The site on the small subunit of exodeoxyribonuclease 7 from Cyanophyceae posed a mixed chemical problem. Its helices set hydrophobic side chains among many carboxylates, while an adjoining N-terminal loop offered lysines and exposed backbone. A binder, here a nanobody, had to cover the nonpolar patches without leaving charged groups buried and unpaired. All structures and outcomes below were computed, and none was measured.

Target sequence: MTKNDVKKNLEDLSFEEQLQRLEEIVEILDDGEAPLDEMLALYEEGMKRSHHCREYLEKAEQKVTLIQNNI

Starting nanobody: EVQLVESGGGLVQPGGSLRLSCAASGRHAGPALMAWFRQAPGQEREFVAGINILFGSTLYADSVRGRFTNSRDNSKNTLYLQMNSLRAEDTAVYYCAATLVAYDVNSFRPSYFYYWGQGTLVTVSS

The predicted pose of the binder on its target:
């Protein structure tokens, strides 16, 4: 299979989009009706979304702290 | 849990056009990836076209690029495949496929998809 398509990366989603996707994943996992292999893949995706959201918030906290401390 | 129903297959002459539809239903807001695969007799399923719902991006197999167009109606949870300039080698059963998992991928492999429709036959013959 030959591919010419531009690479797309979930890391390129905005914080709001990442959070919304995480919430969707949690809803699906809570429902529990997907096949086991799909549920495991969704759990793995959710961990990635959670990690990116956490990193974003940590960077935002660092910026706020820097502003407050900047003389 | 996701149910897929394809429609729009039929008999068409070479150079003709068809539009396939795939209606998705289920308890969730919809799949993260949807794709069309096709299978001719005696062959394995072949990727045709796919869409990543989160990015709104589409991928096409080289054999159909420029002739087929994938599109989606967000309000109806329906995937469309507009097939133009049809050729005899496009004859196959066309399957709609979906998954709830958002893969970061440059290709759409059958193993990524957990939900499959029953298929709709497309025959291109003079």
């Amino acid at each position: 299979m030959t591919k010419n398509d531009v690479k797309k990366n979930l890391e390129d989603l905005s914080f709001e989009e990442q959070l919304q996707r995480l919430e969707e994943i949690v809803e699906i996992l809570d429902d529990g009706e997907a096949p086991l292999d799909e549920m495991l893949a969704l759990y793995e995706e959710g961990m990635k979304r959670s990690h990116h959201c956490r990193e974003y918030l940590e960077k935002a906290e660092q910026k706020v702290t820097l502003i407050q401390n900047n003389i | 849990e996701v149910q897929l129903v394809e429609s729009g297959g039929g008999l068409v002459q070479p150079g003709g056009s068809l539009r396939l539809s795939c209606a998705a239903s289920g308890r969730h807001a919809g799949p993260a990836l949807m794709a069309w695969f096709r299978q001719a007799p005696g062959q394995e399923r072949e990727f045709v076209a796919g869409i990543n719902i989160l990015f709104g991006s589409t991928l096409y197999a080289d054999s159909v690029r420029g002739r087929f167009t994938n599109s989606r109606d967000n309000s109806k949870n329906t995937l469309y495949l507009q097939m133009n300039s049809l050729r005899a080698e496009d004859t196959a059963v066309y399957y709609c496929a979906a998954t709830l998992v958002a893969y970061d991928v440059n290709s759409f492999r059958p193993s990524y998809f957990y939900y499959w429709g029953q298929g709709t036959l497309v025959t291109v013959s003079s």

Residues are numbered sequentially along each chain, not by an antibody scheme. Each step modified the parent, the best design up to that point.

## Step 1: Y115H

Tyr115 in CDR3 lay against target Pro35 and Glu38 and hydrogen-bonded to the latter. Histidine was predicted to be beneficial and was carried forward. It kept these contacts, while in CDR1 His28 gained a hydrogen bond to target Glu27 and Ala29 met target Ile28. The smaller ring may have allowed slightly different seating.

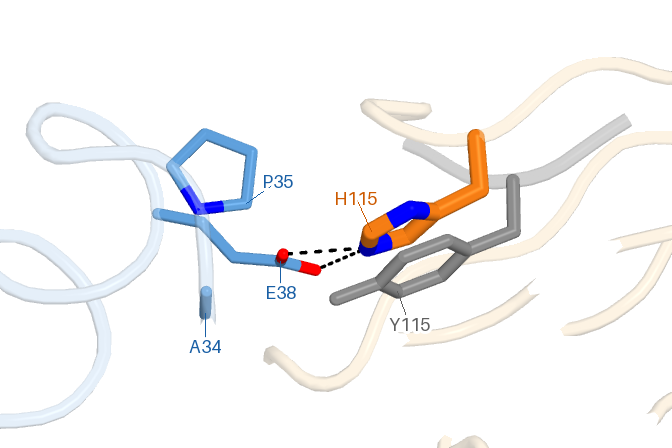
Y115H beside target Pro35 and Glu38, with the old side chain gray, the new one orange and target residues blue. Throughout, dashed lines are the polar contacts of just the one model drawn; a bond that most other predictions lack is treated as absent in the text.

## Step 2: D104Y

Asp104 in CDR3 contacted target Asn9 and Leu10 and hydrogen-bonded to the Leu10 backbone. The tyrosine variant was inferior by the score and was dropped. Tyr104 touched only Asn9 and the pose shifted, suggesting that the lost bond had helped position the binder.

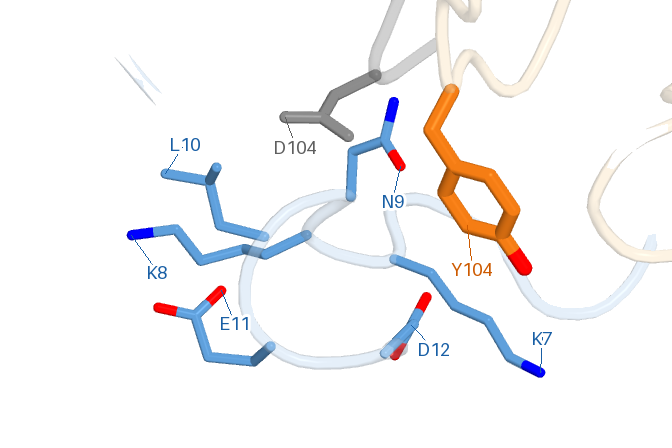
D104Y with target Asn9 and Leu10.

## Step 3: V101Y

Val101 in CDR3 rested on target Ala41 and Leu42. Tyrosine was computed to be strongly unfavorable, and the parent stood. No reliable binding arrangement emerged; the large ring probably suited this helical patch less well than compact valine.

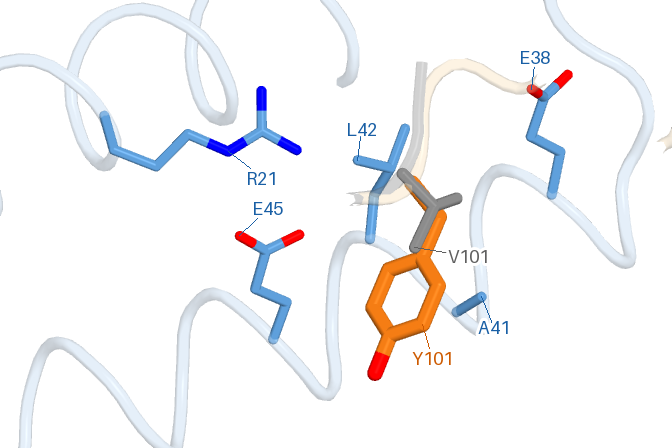
V101Y with target Ala41 and Leu42.

## Step 4: L100P

Leu100 in CDR3 touched target Ile28, Glu38 and Leu42, and its backbone hydrogen-bonded to Arg21 and Glu38. Proline was predicted to be highly deleterious and was discarded. The complex could not be modelled with confidence. Proline lacks an amide hydrogen and restricts the backbone, so it probably disrupted this bonding.

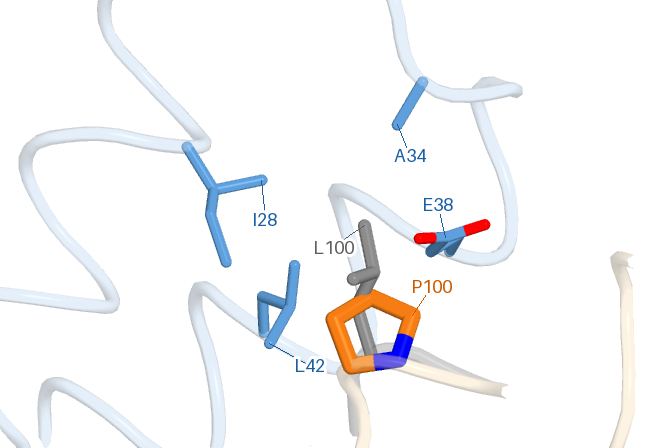
L100P with target Ile28, Glu38 and Leu42.

## Step 5: D104S

Serine replaced Asp104, the binder's link to target Asn9 and the Leu10 backbone. The substitution was computed to be unfavorable and was not kept. Ser104 still touched Leu10 but, like tyrosine, lost the hydrogen bond. Aspartate's reach and accepting carboxylate apparently mattered more than polarity alone.

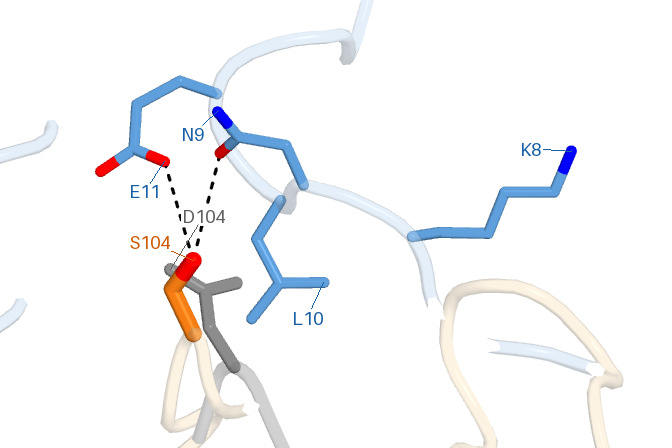
D104S with target Asn9 and Leu10.

## Step 6: I53R

Ile53 in CDR2 had no consistent contact with the target. The arginine variant was superior by the score and became the parent. Arg53 formed a salt bridge with target Glu24, which presumably outweighed its proximity to the like-charged Arg21. The CDR1 contacts gained in step 1 disappeared, although His28 now met target Ile28.

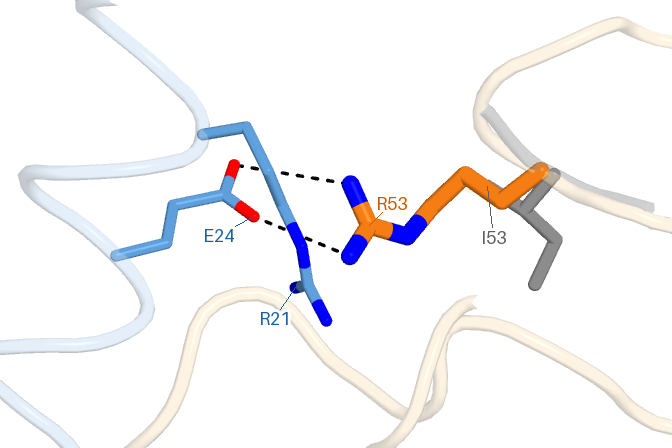
I53R with target Arg21 and Glu24.

## Step 7: R53I and Y114M

Arg53, paired with target Glu24, reverted to isoleucine, and methionine replaced CDR3 Tyr114, which lay against target Asp37 and Glu38. The pair was predicted to be strongly deleterious and was rejected. No dependable pose was found. This variant differed from the step 1 design only by Met114, implicating the loss of the aromatic ring.

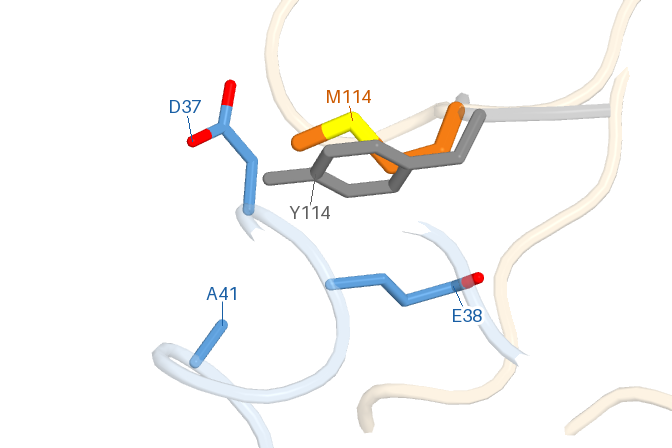
Y114M with target Asp37 and Glu38.

## Step 8: Y114F

Phenylalanine removed only the hydroxyl from Tyr114, the neighbor of target Asp37 and Glu38. The substitution was predicted to be neutral, so tyrosine stayed. Phe114 preserved the contacts, suggesting that the flat ring was the useful feature.

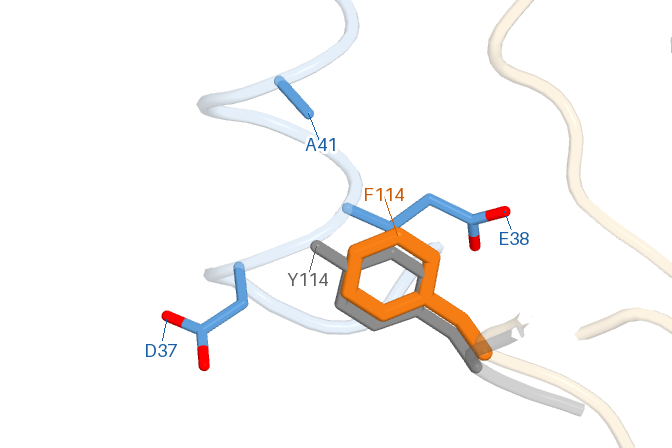
Y114F with target Asp37 and Glu38.

## Step 9: F55T and N106E

Phe55 in CDR2 covered target Lys8, Asn9, Leu10 and Leu13, while Asn106 in CDR3 touched target Lys7. The double substitution was computed to be favorable and was adopted. Thr55 contacted Lys8 and Leu10 and hydrogen-bonded to the Lys8 backbone, and Glu106 formed a salt bridge with Lys7.

Nearby, binder Leu54 reached target Leu10, while binder Ser57 and Thr58 bonded to the backbones of target Lys8 and Val6, respectively. A smaller side chain may have let the target loop approach, and charge pairing may have held it, but the contributions could not be separated.

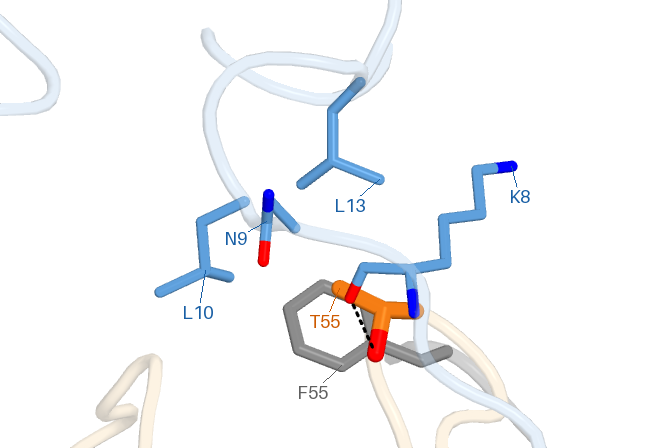
F55T with target Lys8, Asn9, Leu10 and Leu13.

## Step 10: L100E and A102H

In CDR3, Leu100 lay against target Ile28 and Glu38, while Ala102 touched target Leu10 and bonded through its backbone to Glu45. The variant was far inferior by the score and was set aside. Both new residues retained their predecessors' contacts, but binder Asp104 lost its bond to the Leu10 backbone. A carboxylate beside Glu38 or crowding by histidine could have been responsible.

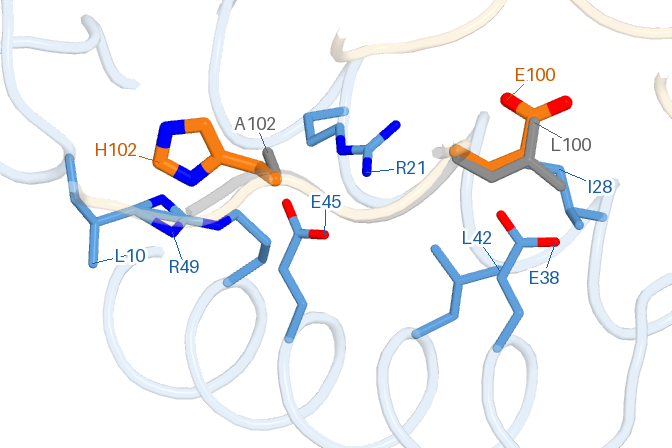
L100E and A102H with target Leu10, Ile28, Glu38 and Glu45.

## Step 11: S57L

Ser57 in CDR2 hydrogen-bonded to the backbone of target Lys8. Leucine was computed to make little difference and was not adopted. It leaned on target Val6 and Lys7, while the Lys8 bond and binder Thr58's bonding to Val6 were lost. Packing apparently offset the missing polar contacts.

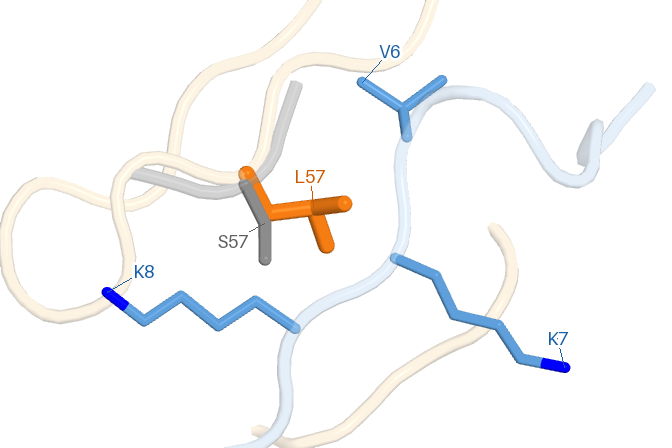
S57L with target Val6, Lys7 and Lys8.

## Step 12: L54G

Leu54 in CDR2 contacted target Leu10 and Arg21. Glycine was predicted to be deleterious, leaving the parent in place. Gly54 only grazed target Leu13, so the cost probably came from lost nonpolar contact, perhaps with added loop flexibility.

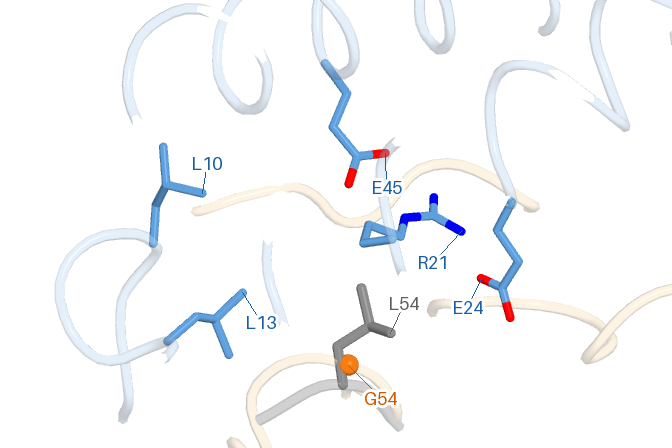
L54G with target Leu10, Leu13 and Arg21.

## Step 13: A102D and H115Y

Aspartate replaced Ala102, next to target Leu10 and Glu45, and His115, against target Pro35 and Glu38, reverted to tyrosine. The combination was computed to be unfavorable and was dropped. Asp102 gained a salt bridge with target Arg49 but left Leu10 and sat near the like-charged Glu45. Tyr115 kept only its Glu38 interactions, and binder Thr55 lost target Lys8. Either substitution could have contributed.

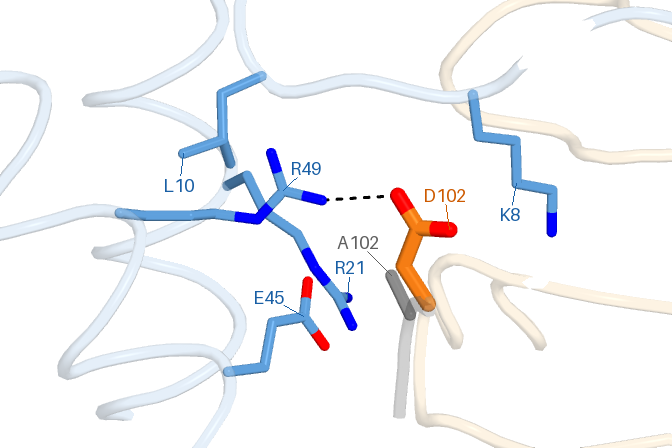
A102D with target Leu10, Glu45 and Arg49.

## Step 14: V101Y

Tyrosine again replaced Val101 against target Ala41 and Leu42, now in the step 9 parent. The variant was inferior by the score, though less severely than in step 3, and was not retained. This time a pose formed with Tyr101 on the same patch, while binder Arg65 no longer rested on target Thr2. The local contacts did not explain the penalty.

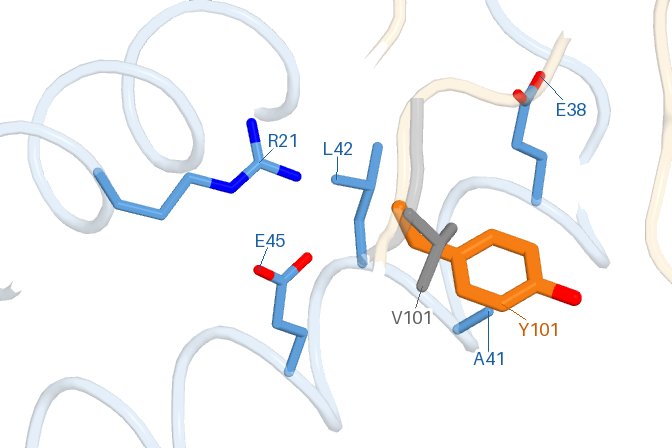
V101Y with target Ala41, Leu42 and Glu45.

## Step 15: L59R

Leu59 in CDR2 lay against target Asp5. Arginine was predicted to be neutral, and leucine remained. Arg59 merely brushed Asp5 and formed no salt bridge, so a nearby opposite charge was apparently not enough.

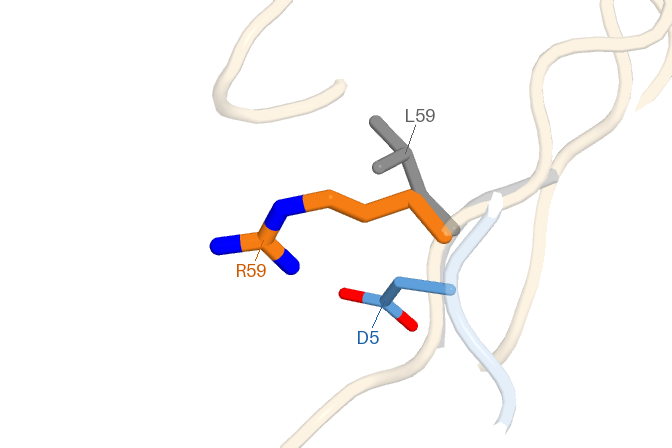
L59R with target Asp5.

## Step 16: D104Y

In the current parent, Asp104 still contacted target Asn9 and bonded to the Leu10 backbone. Tyrosine was predicted to be deleterious and was rejected. As in step 2, it touched only Asn9, again pointing to the lost backbone bond. Binder Arg27 also lost its salt bridge with target Glu33.

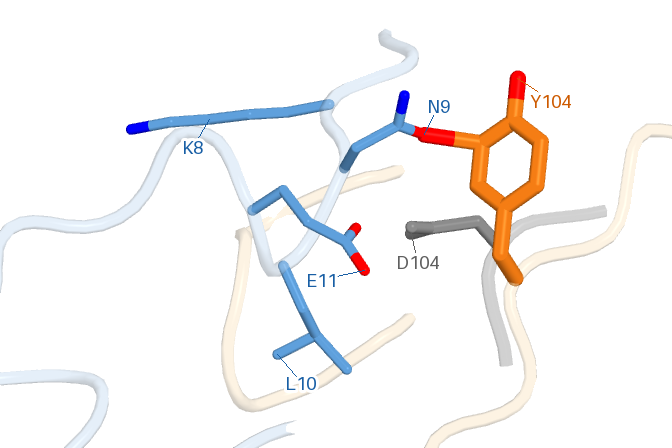
D104Y with target Lys8, Asn9 and Leu10.

## The final design

The best design came from step 9 and carried I53R, F55T, N106E and Y115H. It was far superior to the start by the score, with a confidently predicted interface.

Final sequence: EVQLVESGGGLVQPGGSLRLSCAASGRHAGPALMAWFRQAPGQEREFVAGINRLTGSTLYADSVRGRFTNSRDNSKNTLYLQMNSLRAEDTAVYYCAATLVAYDVESFRPSYFYHWGQGTLVTVSS

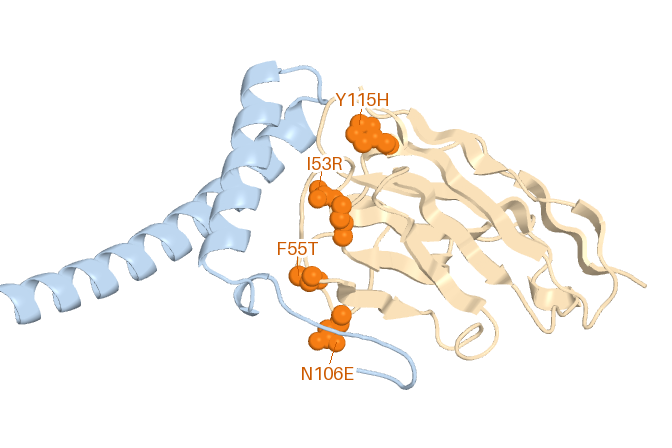
The final complex, with the target pale blue, the binder pale orange and side chains that differ from the start as orange spheres.

## What the predictions favored

CDR3 carried the core of the interface. The predictions favored leucine at binder position 100, with its backbone free to bond to target Arg21 and Glu38, and compact valine at 101 against Ala41 and Leu42. Position 104 called for aspartate to engage the Leu10 backbone, 114 for an aromatic ring, and 115 for histidine over tyrosine. Alanine remained the choice at 102, although its alternatives were tested only in pairs.

In CDR2, the predictions favored arginine at 53 opposite target Glu24 and leucine at 54 against Leu10 and Arg21. Along the target's N-terminal loop, they favored a small polar threonine at 55 together with glutamate at 106 opposite Lys7. Positions 57 and 59 tolerated the substitutions tried.

Disfavored choices were proline at 100, tyrosine at 101, tyrosine or serine at 104, glycine at 54 and methionine at 114. Carboxylates placed beside target Glu38 or Glu45 also appeared best avoided, though that evidence came from double substitutions.